# A nanobody interface with an aldehyde-activating protein

A surface that mixes charged and nonpolar side chains poses a chemical problem: a binder must cover the nonpolar groups without leaving charges stripped of water and unpaired. This site on the aldehyde-activating protein of Alphaproteobacteria is such a surface, and the binder is a nanobody. Every structure and binding outcome described here is computed, not measured.

Target sequence: MIRTSCHCAAVGFEIETAPAEVTQCNCSICRRYGVLWAYYPLGAVRRVEDGPTDTYEWDDRSIAFHRCRACGCVTHWSANDPARDKIGINARLMEPRVIAQARIRHLDGAVTERYVDEPNPDAL

Starting nanobody: QLQLVESGGGLVQAGGSLRLSCTASGSVDNMGWFRQGPGKEREFVAYITFFGGITYYADSVKGRFTISRDNAKNTLYLQMNSLKSEDTAVYYCAADNGGNPADYVWGKGTRVTVSS

A model of the two together, with the target as the first chain:
């Protein structure tokens, strides 16, 4: 059982198993946030602290980036289309040992929208 | 274009078992199963990562369903045991195509009907 928590504890999620991988994206917003994303289907993640967040959308506005209203931590992103049953969790809000044990994958979100170390880019 | 094809659906009596398969036309990263019951929204069933083979299950199927994959065959499986009438649904395979965090690639689905 792995938990995320913003600094003030108002916003948090619970996941059964630590992520095997986290994503470092170099796109404009992700590099400024300094976030490592862990991606999940919505049903794999339980929101355990439901405090208020503010959102930011840019580019094609397909996702909303959330930050805790009180402490400002970037907590997650949500998809604006409910058919996109996916959530991005800020893995830096997990205990540090969780990230230390995860594979970091590098996504070139700025140019190619592909992982740099992708095993088979033709699948995309 | 990546394509996902599900198979193995059918009619089964409550308490029975069924194994679903999903074959991808090329290599895929993370994969999962979702289902849509009559008059319901699509819901998460199970998910498996490519690296490490980490599995996640909806509470409603824990202990009864097992997700697995064969990366050499680009194939995802769902072993469904102790089936209940509420498991009746169209089951969809989904692949996380890696480059776009907001998108899945979806199969067309395979129907499972659990009779009492």
């Amino acid at each position: 059982m792995i938990r995320t928590s913003c600094h003030c504890a108002a916003v948090g999620f619970e996941i059964e198993t630590a992520p095997a991988e986290v994503t470092q994206c170099n796109c404009s917003i992700c590099r400024r946030y300094g976030v490592l994303w862990a991606y999940y289907p919505l049903g794999a993640v339980r929101r355990v602290e439901d405090g208020p967040t503010d959102t930011y959308e840019w580019d094609d506005r397909s996702i909303a980036f959330h930050r805790c209203r009180a402490c400002g931590c970037v907590t997650h992103w949500s998809a604006n289309d409910p058919a996109r049953d996916k959530i991005g969790i800020n893995a830096r809000l997990m205990e540090p040992r969780v990230i230390a044990q995860a594979r970091i994958r590098h996504l070139d979100g700025a140019v190619t929208e592909r992982y740099v170390d992708e095993p088979n880019p033709d699948a995309l | 274009q990546l394509q996902l094809v599900e198979s193995g659906g059918g009619l089964v009596q409550a308490g029975g078992s069924l194994r679903l398969s999903c074959t991808a036309s090329g290599s895929v990263d993370n994969m999962g199963w979702f289902r849509q019951g009559p008059g319901k929204e699509r819901e998460f069933v199970a998910y498996i990562t490519f690296f490490g083979g980490i599995t996640y299950y909806a509470d409603s199927v824990k202990g009864r369903f097992t997700i697995s994959r064969d990366n050499a065959k680009n194939t995802l499986y769902l072993q469904m045991n102790s089936l209940k009438s509420e498991d009746t649904a169209v089951y969809y395979c989904a692949a996380d195509n890696g480059g776009n965090p907001a998108d899945y690639v979806w199969g067309k689905g395979t129907r499972v009907t659990v009779s009492s």

Residues are numbered sequentially along each chain. Each round modifies the parent, the best design so far.

## The edges of the interface

Under the T55→L and G99→S variant, interaction with the target is predicted to be disfavoured. Both original residues only graze the target, whereas L55 packs against target Y40 and S99 hydrogen-bonds to target E113. The pose shifts, however, and the binder's F34 and F44 lose packing on target D85, G43 and A44, which may outweigh the gains. The parent stays.

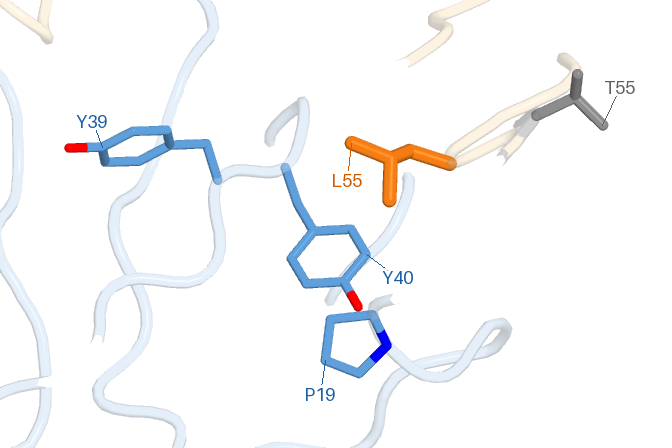
T55→L near target P19, Y39 and Y40, with the old binder laid onto the new pose (old side chain gray, new orange, target residues blue). Here and below, any dashes link polar atoms that lie close in one sampled model; only those that persist from model to model count as bonds in the text.

As a result of S27→N and D29→Y, predicted affinity holds. N27 rests on target P121, while Y29 trades a salt bridge with target R105 for packing on R105 and P121 and a hydrogen bond to E118. The exchange seems even, and neither substitution is kept.

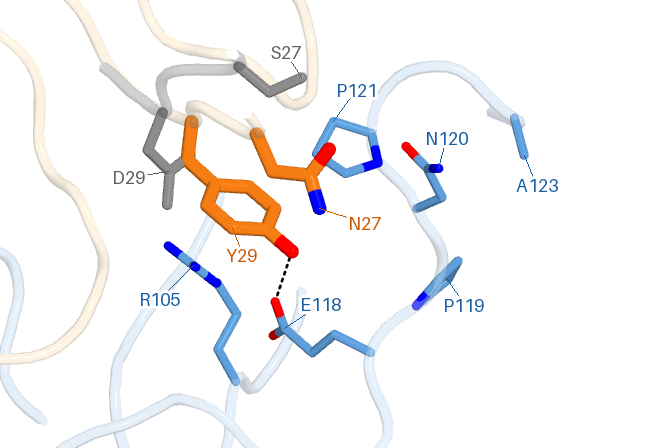
S27→N and D29→Y beside target R105, E118 and P121.

The computed outcome of T55→Y and G99→K is a large loss of engagement. Bulky side chains replace small ones that skim target T17 and the L107 region, respectively. Crowding is possible, but no reliable pose emerges to show it, and the pair is dropped.

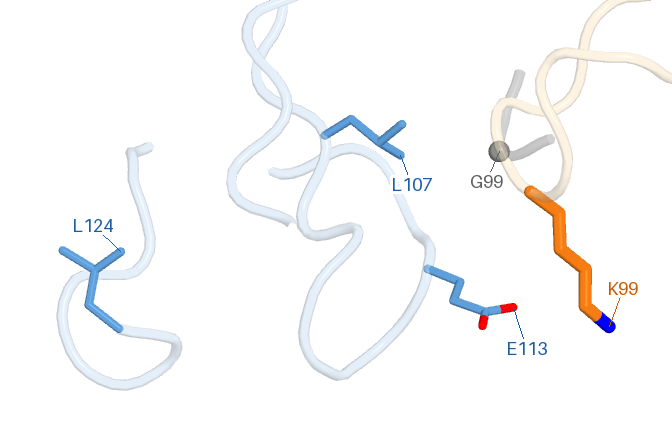
G99→K with target L107, E113 and L124.

## The basic patches at target R103 and R84

Our calculations indicate that F51→L with Y104→I strongly disfavours complex formation. In the parent, F51 lies against target R103, R105 and P119, and Y104 covers target D85 and K86 while hydrogen-bonding to the D85 backbone. Without these rings the binder cannot be placed confidently, and either loss could be responsible.

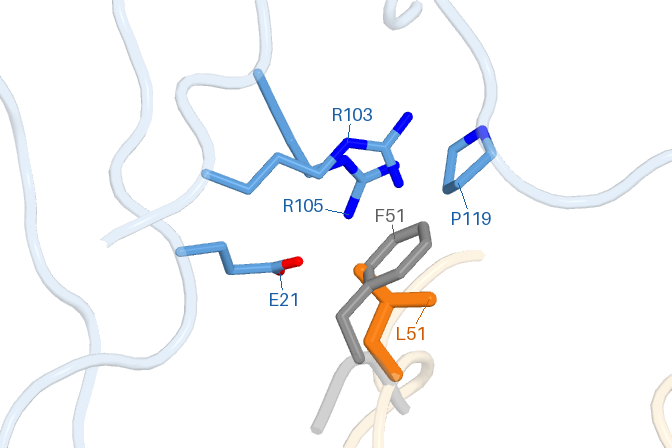
F51→L among target R103, R105 and P119.

The next round evaluates F51→Y and A102→T, and the result is predicted to bind far more tightly than the parent. Y51 keeps a ring against target R103 and R105 and adds a hydrogen bond to R103. Where alanine simply touches target R84, T102 hydrogen-bonds to it through both backbone and side chain, and packs on target I63 and W77. Threonine's hydroxyl and methyl plausibly suit this mixed patch, though the two contributions cannot be separated. This design becomes the parent.

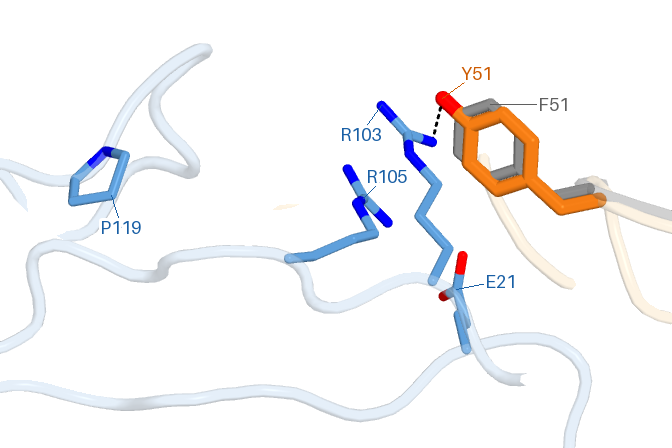
F51→Y among target R103, R105 and P119.

Binding after Y56→W and Y104→I is predicted to be greatly reduced. The parent's Y56 fits against target I15, Y40 and A44 and hydrogen-bonds to the T17 backbone, while its Y104 covers target K86. Both tyrosines are replaced, and without a dependable pose the cause remains uncertain.

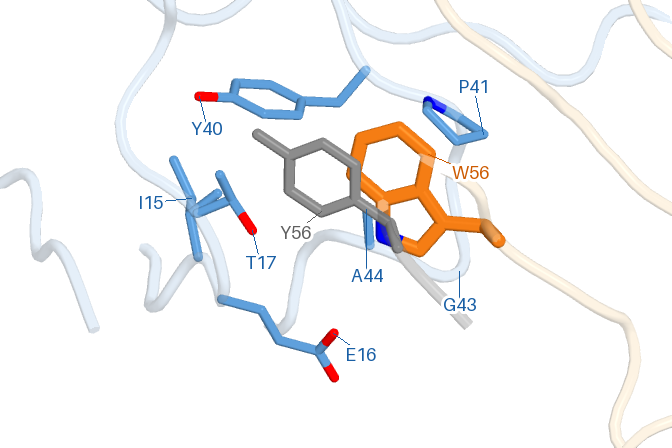
Y56→W with target I15, T17, Y40 and A44.

With N30→S and Y104→H, the modelled interaction is strongly disfavoured. S30 gives up a marginal contact with target E21, and H104 leaves target K86, only brushing D85. Binder T102 also loses its packing and backbone hydrogen bond, suggesting that position 104 influences how the nanobody's long third loop sits.

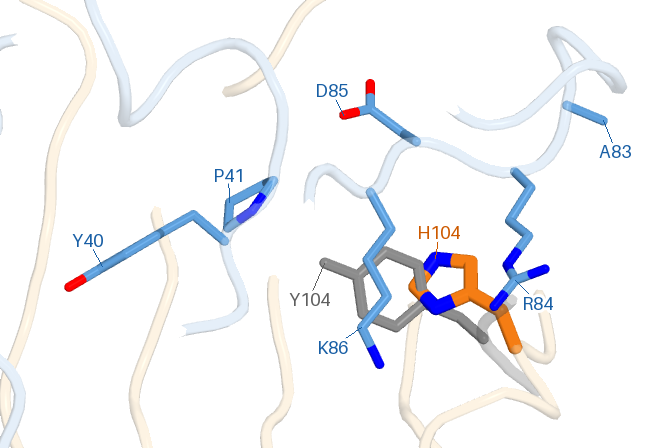
Y104→H near target R84, D85 and K86.

## The long loop and its flanking contacts

Following N30→Y and G98→E, computed affinity decreases sharply. Faint contacts become firmer: Y30 packs on and hydrogen-bonds to target E21, and E98 meets target Y115. These gains do not explain the loss, although a carboxylate near target E113 could be costly.

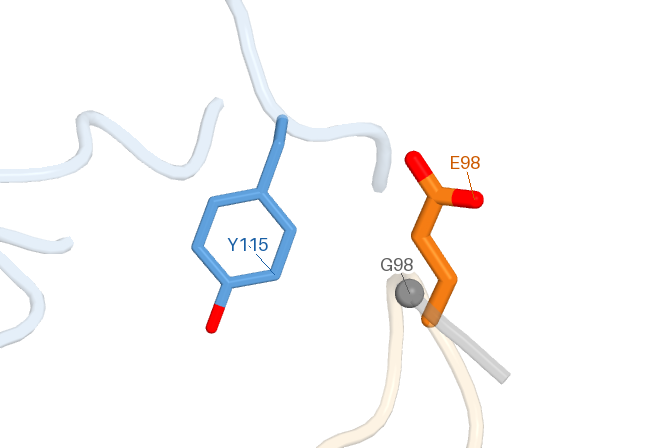
G98→E beside target Y115.

The predicted outcome of Y47→L and G98→K is essentially no change. Leucine covers target P41 as tyrosine does, so nonpolar bulk may suffice there. K98 only skims target E113 and E118, forming no salt bridge. The parent is retained.

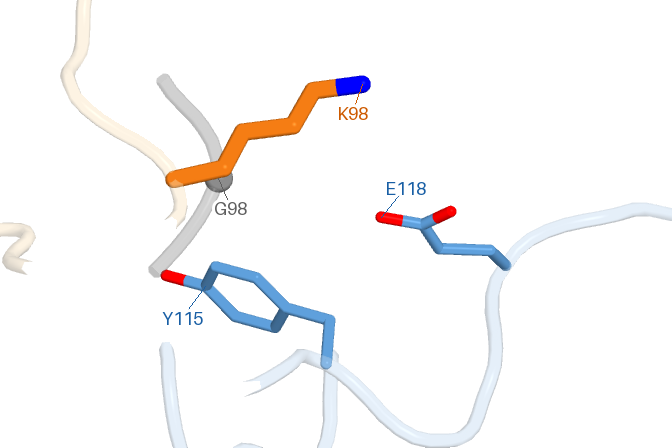
G98→K near target Y115 and E118.

Calculations indicate that Y51→P with Y104→I heavily disfavours the complex. Proline removes the ring and hydroxyl facing target R103 and constrains the backbone, and no trustworthy pose results. All three pairs containing I104 fare this way, which casts suspicion on that β-branched residue without isolating it.

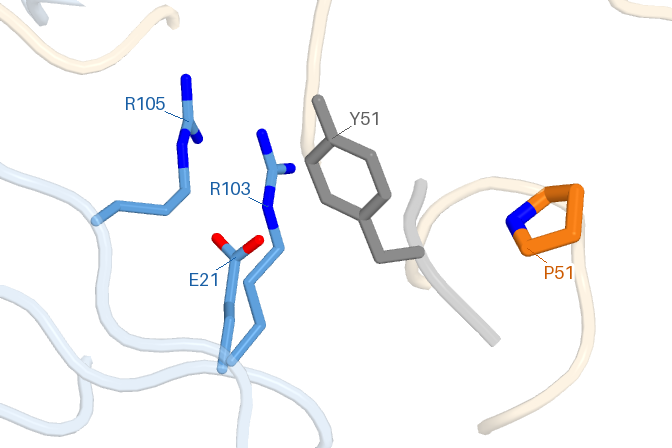
Y51→P, laid onto the earlier design's pose, with target E21, R103 and R105.

When P101→F and T102→Y are evaluated, the binder is expected to be about as tight as the parent. F101 keeps target L107 and the backbone hydrogen bond to K86, exchanging target Y39 for Y115. Y102 still covers target I63 and W77 but forfeits the hydrogen bonds to R84. Larger surfaces may compensate; neither substitution is carried forward.

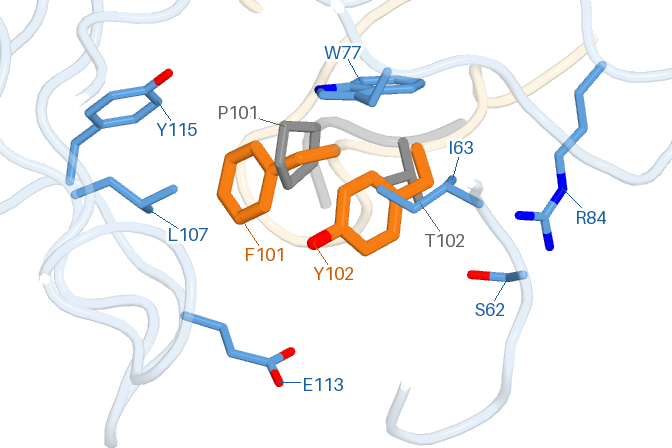
P101→F and T102→Y with target I63, W77, R84, L107 and Y115.

Modelled binding after Y56→S and G98→A is about unchanged. Serine trades the tyrosine's contacts for a hydrogen bond to target E16, and A98 remains peripheral. New contacts elsewhere, including a salt bridge from binder R42 to target D85, may offset the missing ring. The parent stands.

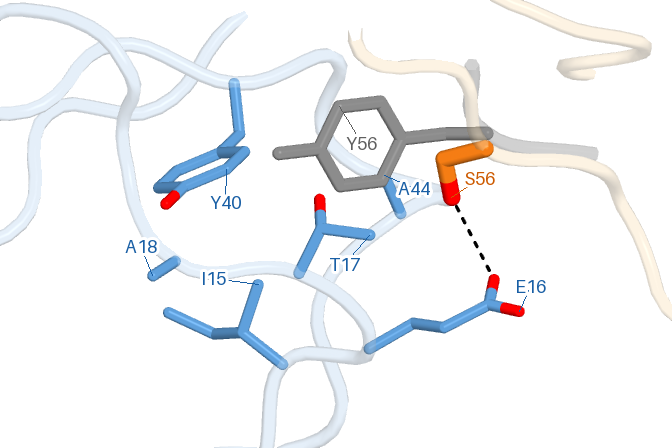
Y56→S near target I15, E16, T17 and Y40.

Under D29→Q and G98→I, the interaction is predicted to be largely unaffected. Glutamine replaces the salt bridge to target R105 with a hydrogen bond, suggesting that the charge is dispensable, and I98 scarcely reaches target E113. Neither is adopted.

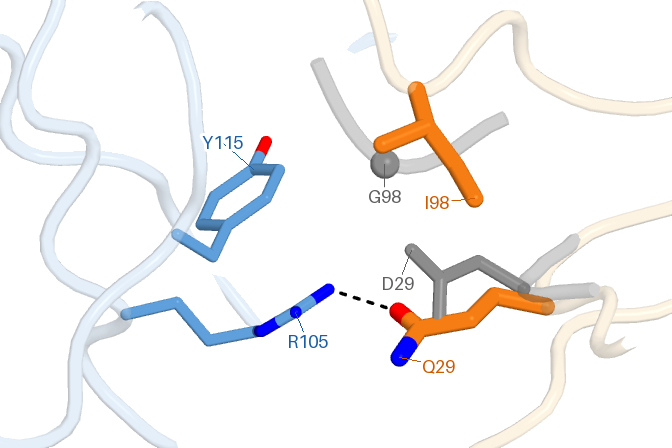
D29→Q and G98→I with target R105 and Y115.

## Around target P41 and K86, and out to the rim

As a result of I54→V and Y104→N, computed affinity holds. Valine keeps target T17 but loses A20. N104 exchanges packing on target K86 for a hydrogen bond to the R84 backbone, while binder T102 loses a hydrogen bond to that arginine. A ring at 104 thus appears replaceable, though the parent stays.

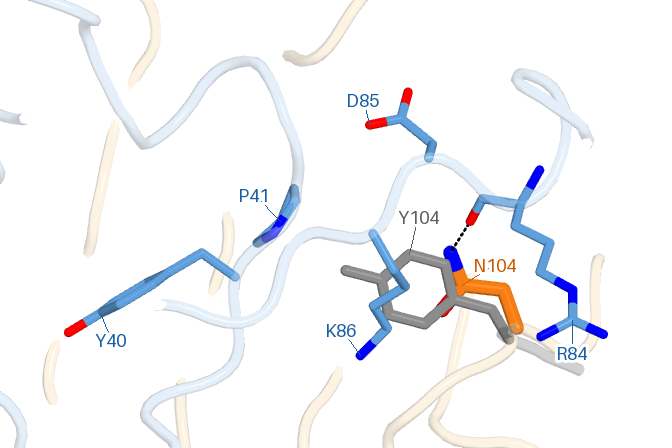
Y104→N near target R84, D85 and K86.

For G98→F and P101→F, the modelled outcome is no appreciable change. F98 reaches target P119 and P121, and F101 reproduces proline's contacts with target Y39, L107 and K86. The added contact brings no evident benefit, and the pair is set aside.

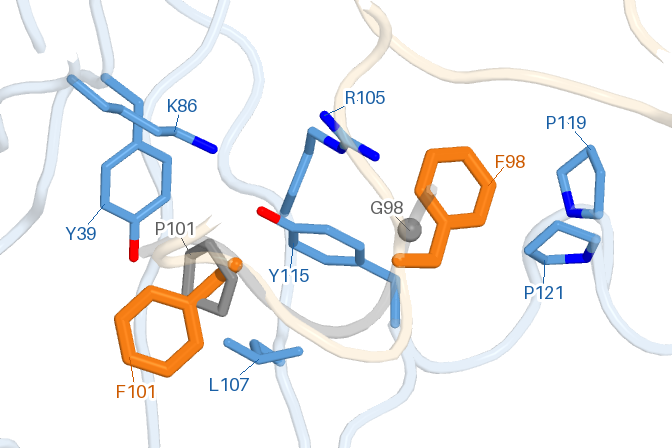
G98→F and P101→F with target Y39, L107, P119 and P121.

Our calculations indicate that I54→V with Y104→F favours complex formation. V54 touches target T17 and A20, as isoleucine does, while F104 keeps target K86 and adds P41. Because V54 with N104 is neutral, the comparison points to phenylalanine, whose nonpolar ring plausibly suits the proline ring and the lysine's methylene chain. Both substitutions enter the parent.

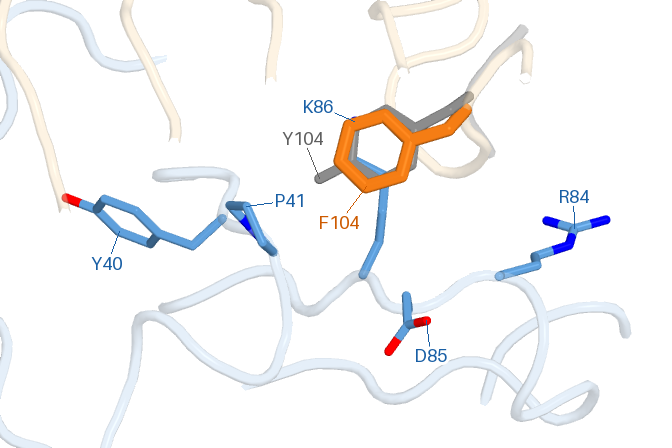
Y104→F near target P41, D85 and K86.

With F50→K and G52→R under evaluation, the binder is predicted to be far looser than the parent. Neither position holds a persistent target contact before or after. Yet the pose shifts, separating binder Y51 from target R105 and binder T102 from target I63. Added positive charge beside a residue that faces two arginines may be responsible.

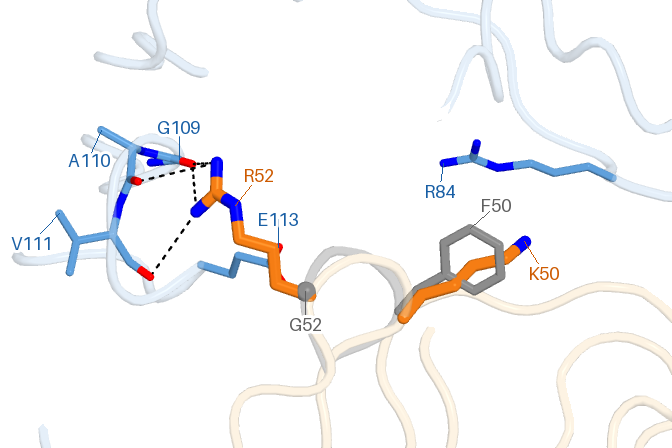
F50→K and G52→R, with the old binder laid onto the new pose, and target R84, V111 and E113.

Binding after Y47→M and F104→W is reduced in the prediction. M47 still meets target P41, and W104 keeps target P41 and K86 while hydrogen-bonding to the D85 backbone. Binder W106, however, loses its contact with target D85. The indole may be too large, but methionine could also contribute, and the parent is kept.

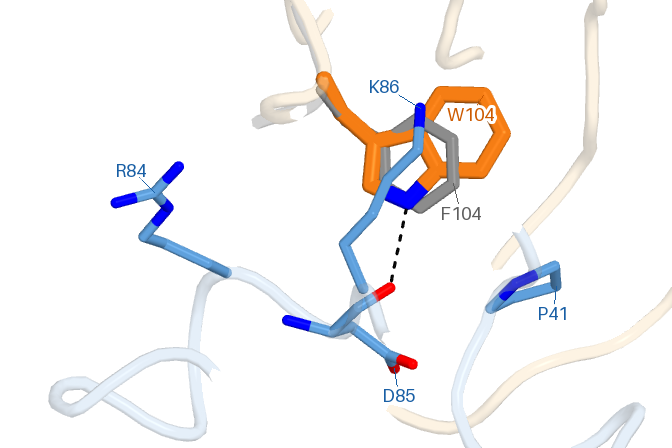
F104→W near target P41, D85 and K86.

## The interface as a whole

The best design carries F51→Y, I54→V, A102→T and Y104→F. Its interface is confidently modelled, and it is predicted to bind far better than the starting nanobody.

Final sequence: QLQLVESGGGLVQAGGSLRLSCTASGSVDNMGWFRQGPGKEREFVAYITFYGGVTYYADSVKGRFTISRDNAKNTLYLQMNSLKSEDTAVYYCAADNGGNPTDFVWGKGTRVTVSS

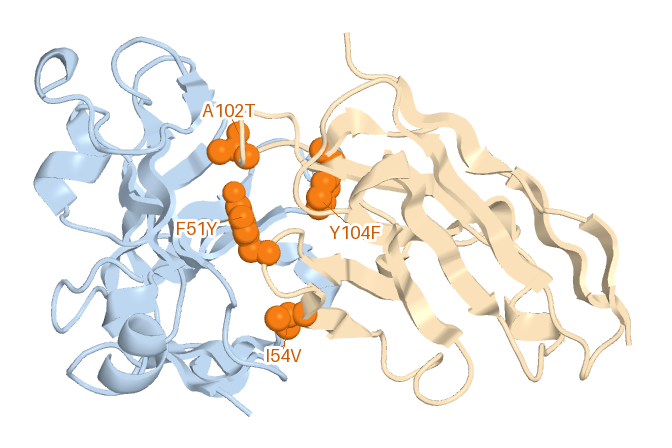
The final complex, with the target pale blue, the binder pale orange and side chains that differ from the start as orange spheres.

The predictions favour tyrosine at binder position 51, against target R103 and R105, together with threonine at 102, which spans the target's nonpolar I63 and W77 and charged R84. At 104 they favour phenylalanine, against target P41 and K86. Supporting these are nonpolar binder residues 34, 44 and 47 around target P41, and salt bridges from binder K62, D96 and D103 to target E16, K86 and R84, respectively.

Binder positions 29, 47, 56, 98 and 101 tolerate some replacements without gain. With the caveat that every substitution is tested in a pair, the predictions argue against isoleucine, histidine or tryptophan at 104, losing the aromatic ring at 51, enlarging 55 and 99 together, combining Y30 with E98, and placing positive charges at 50 and 52.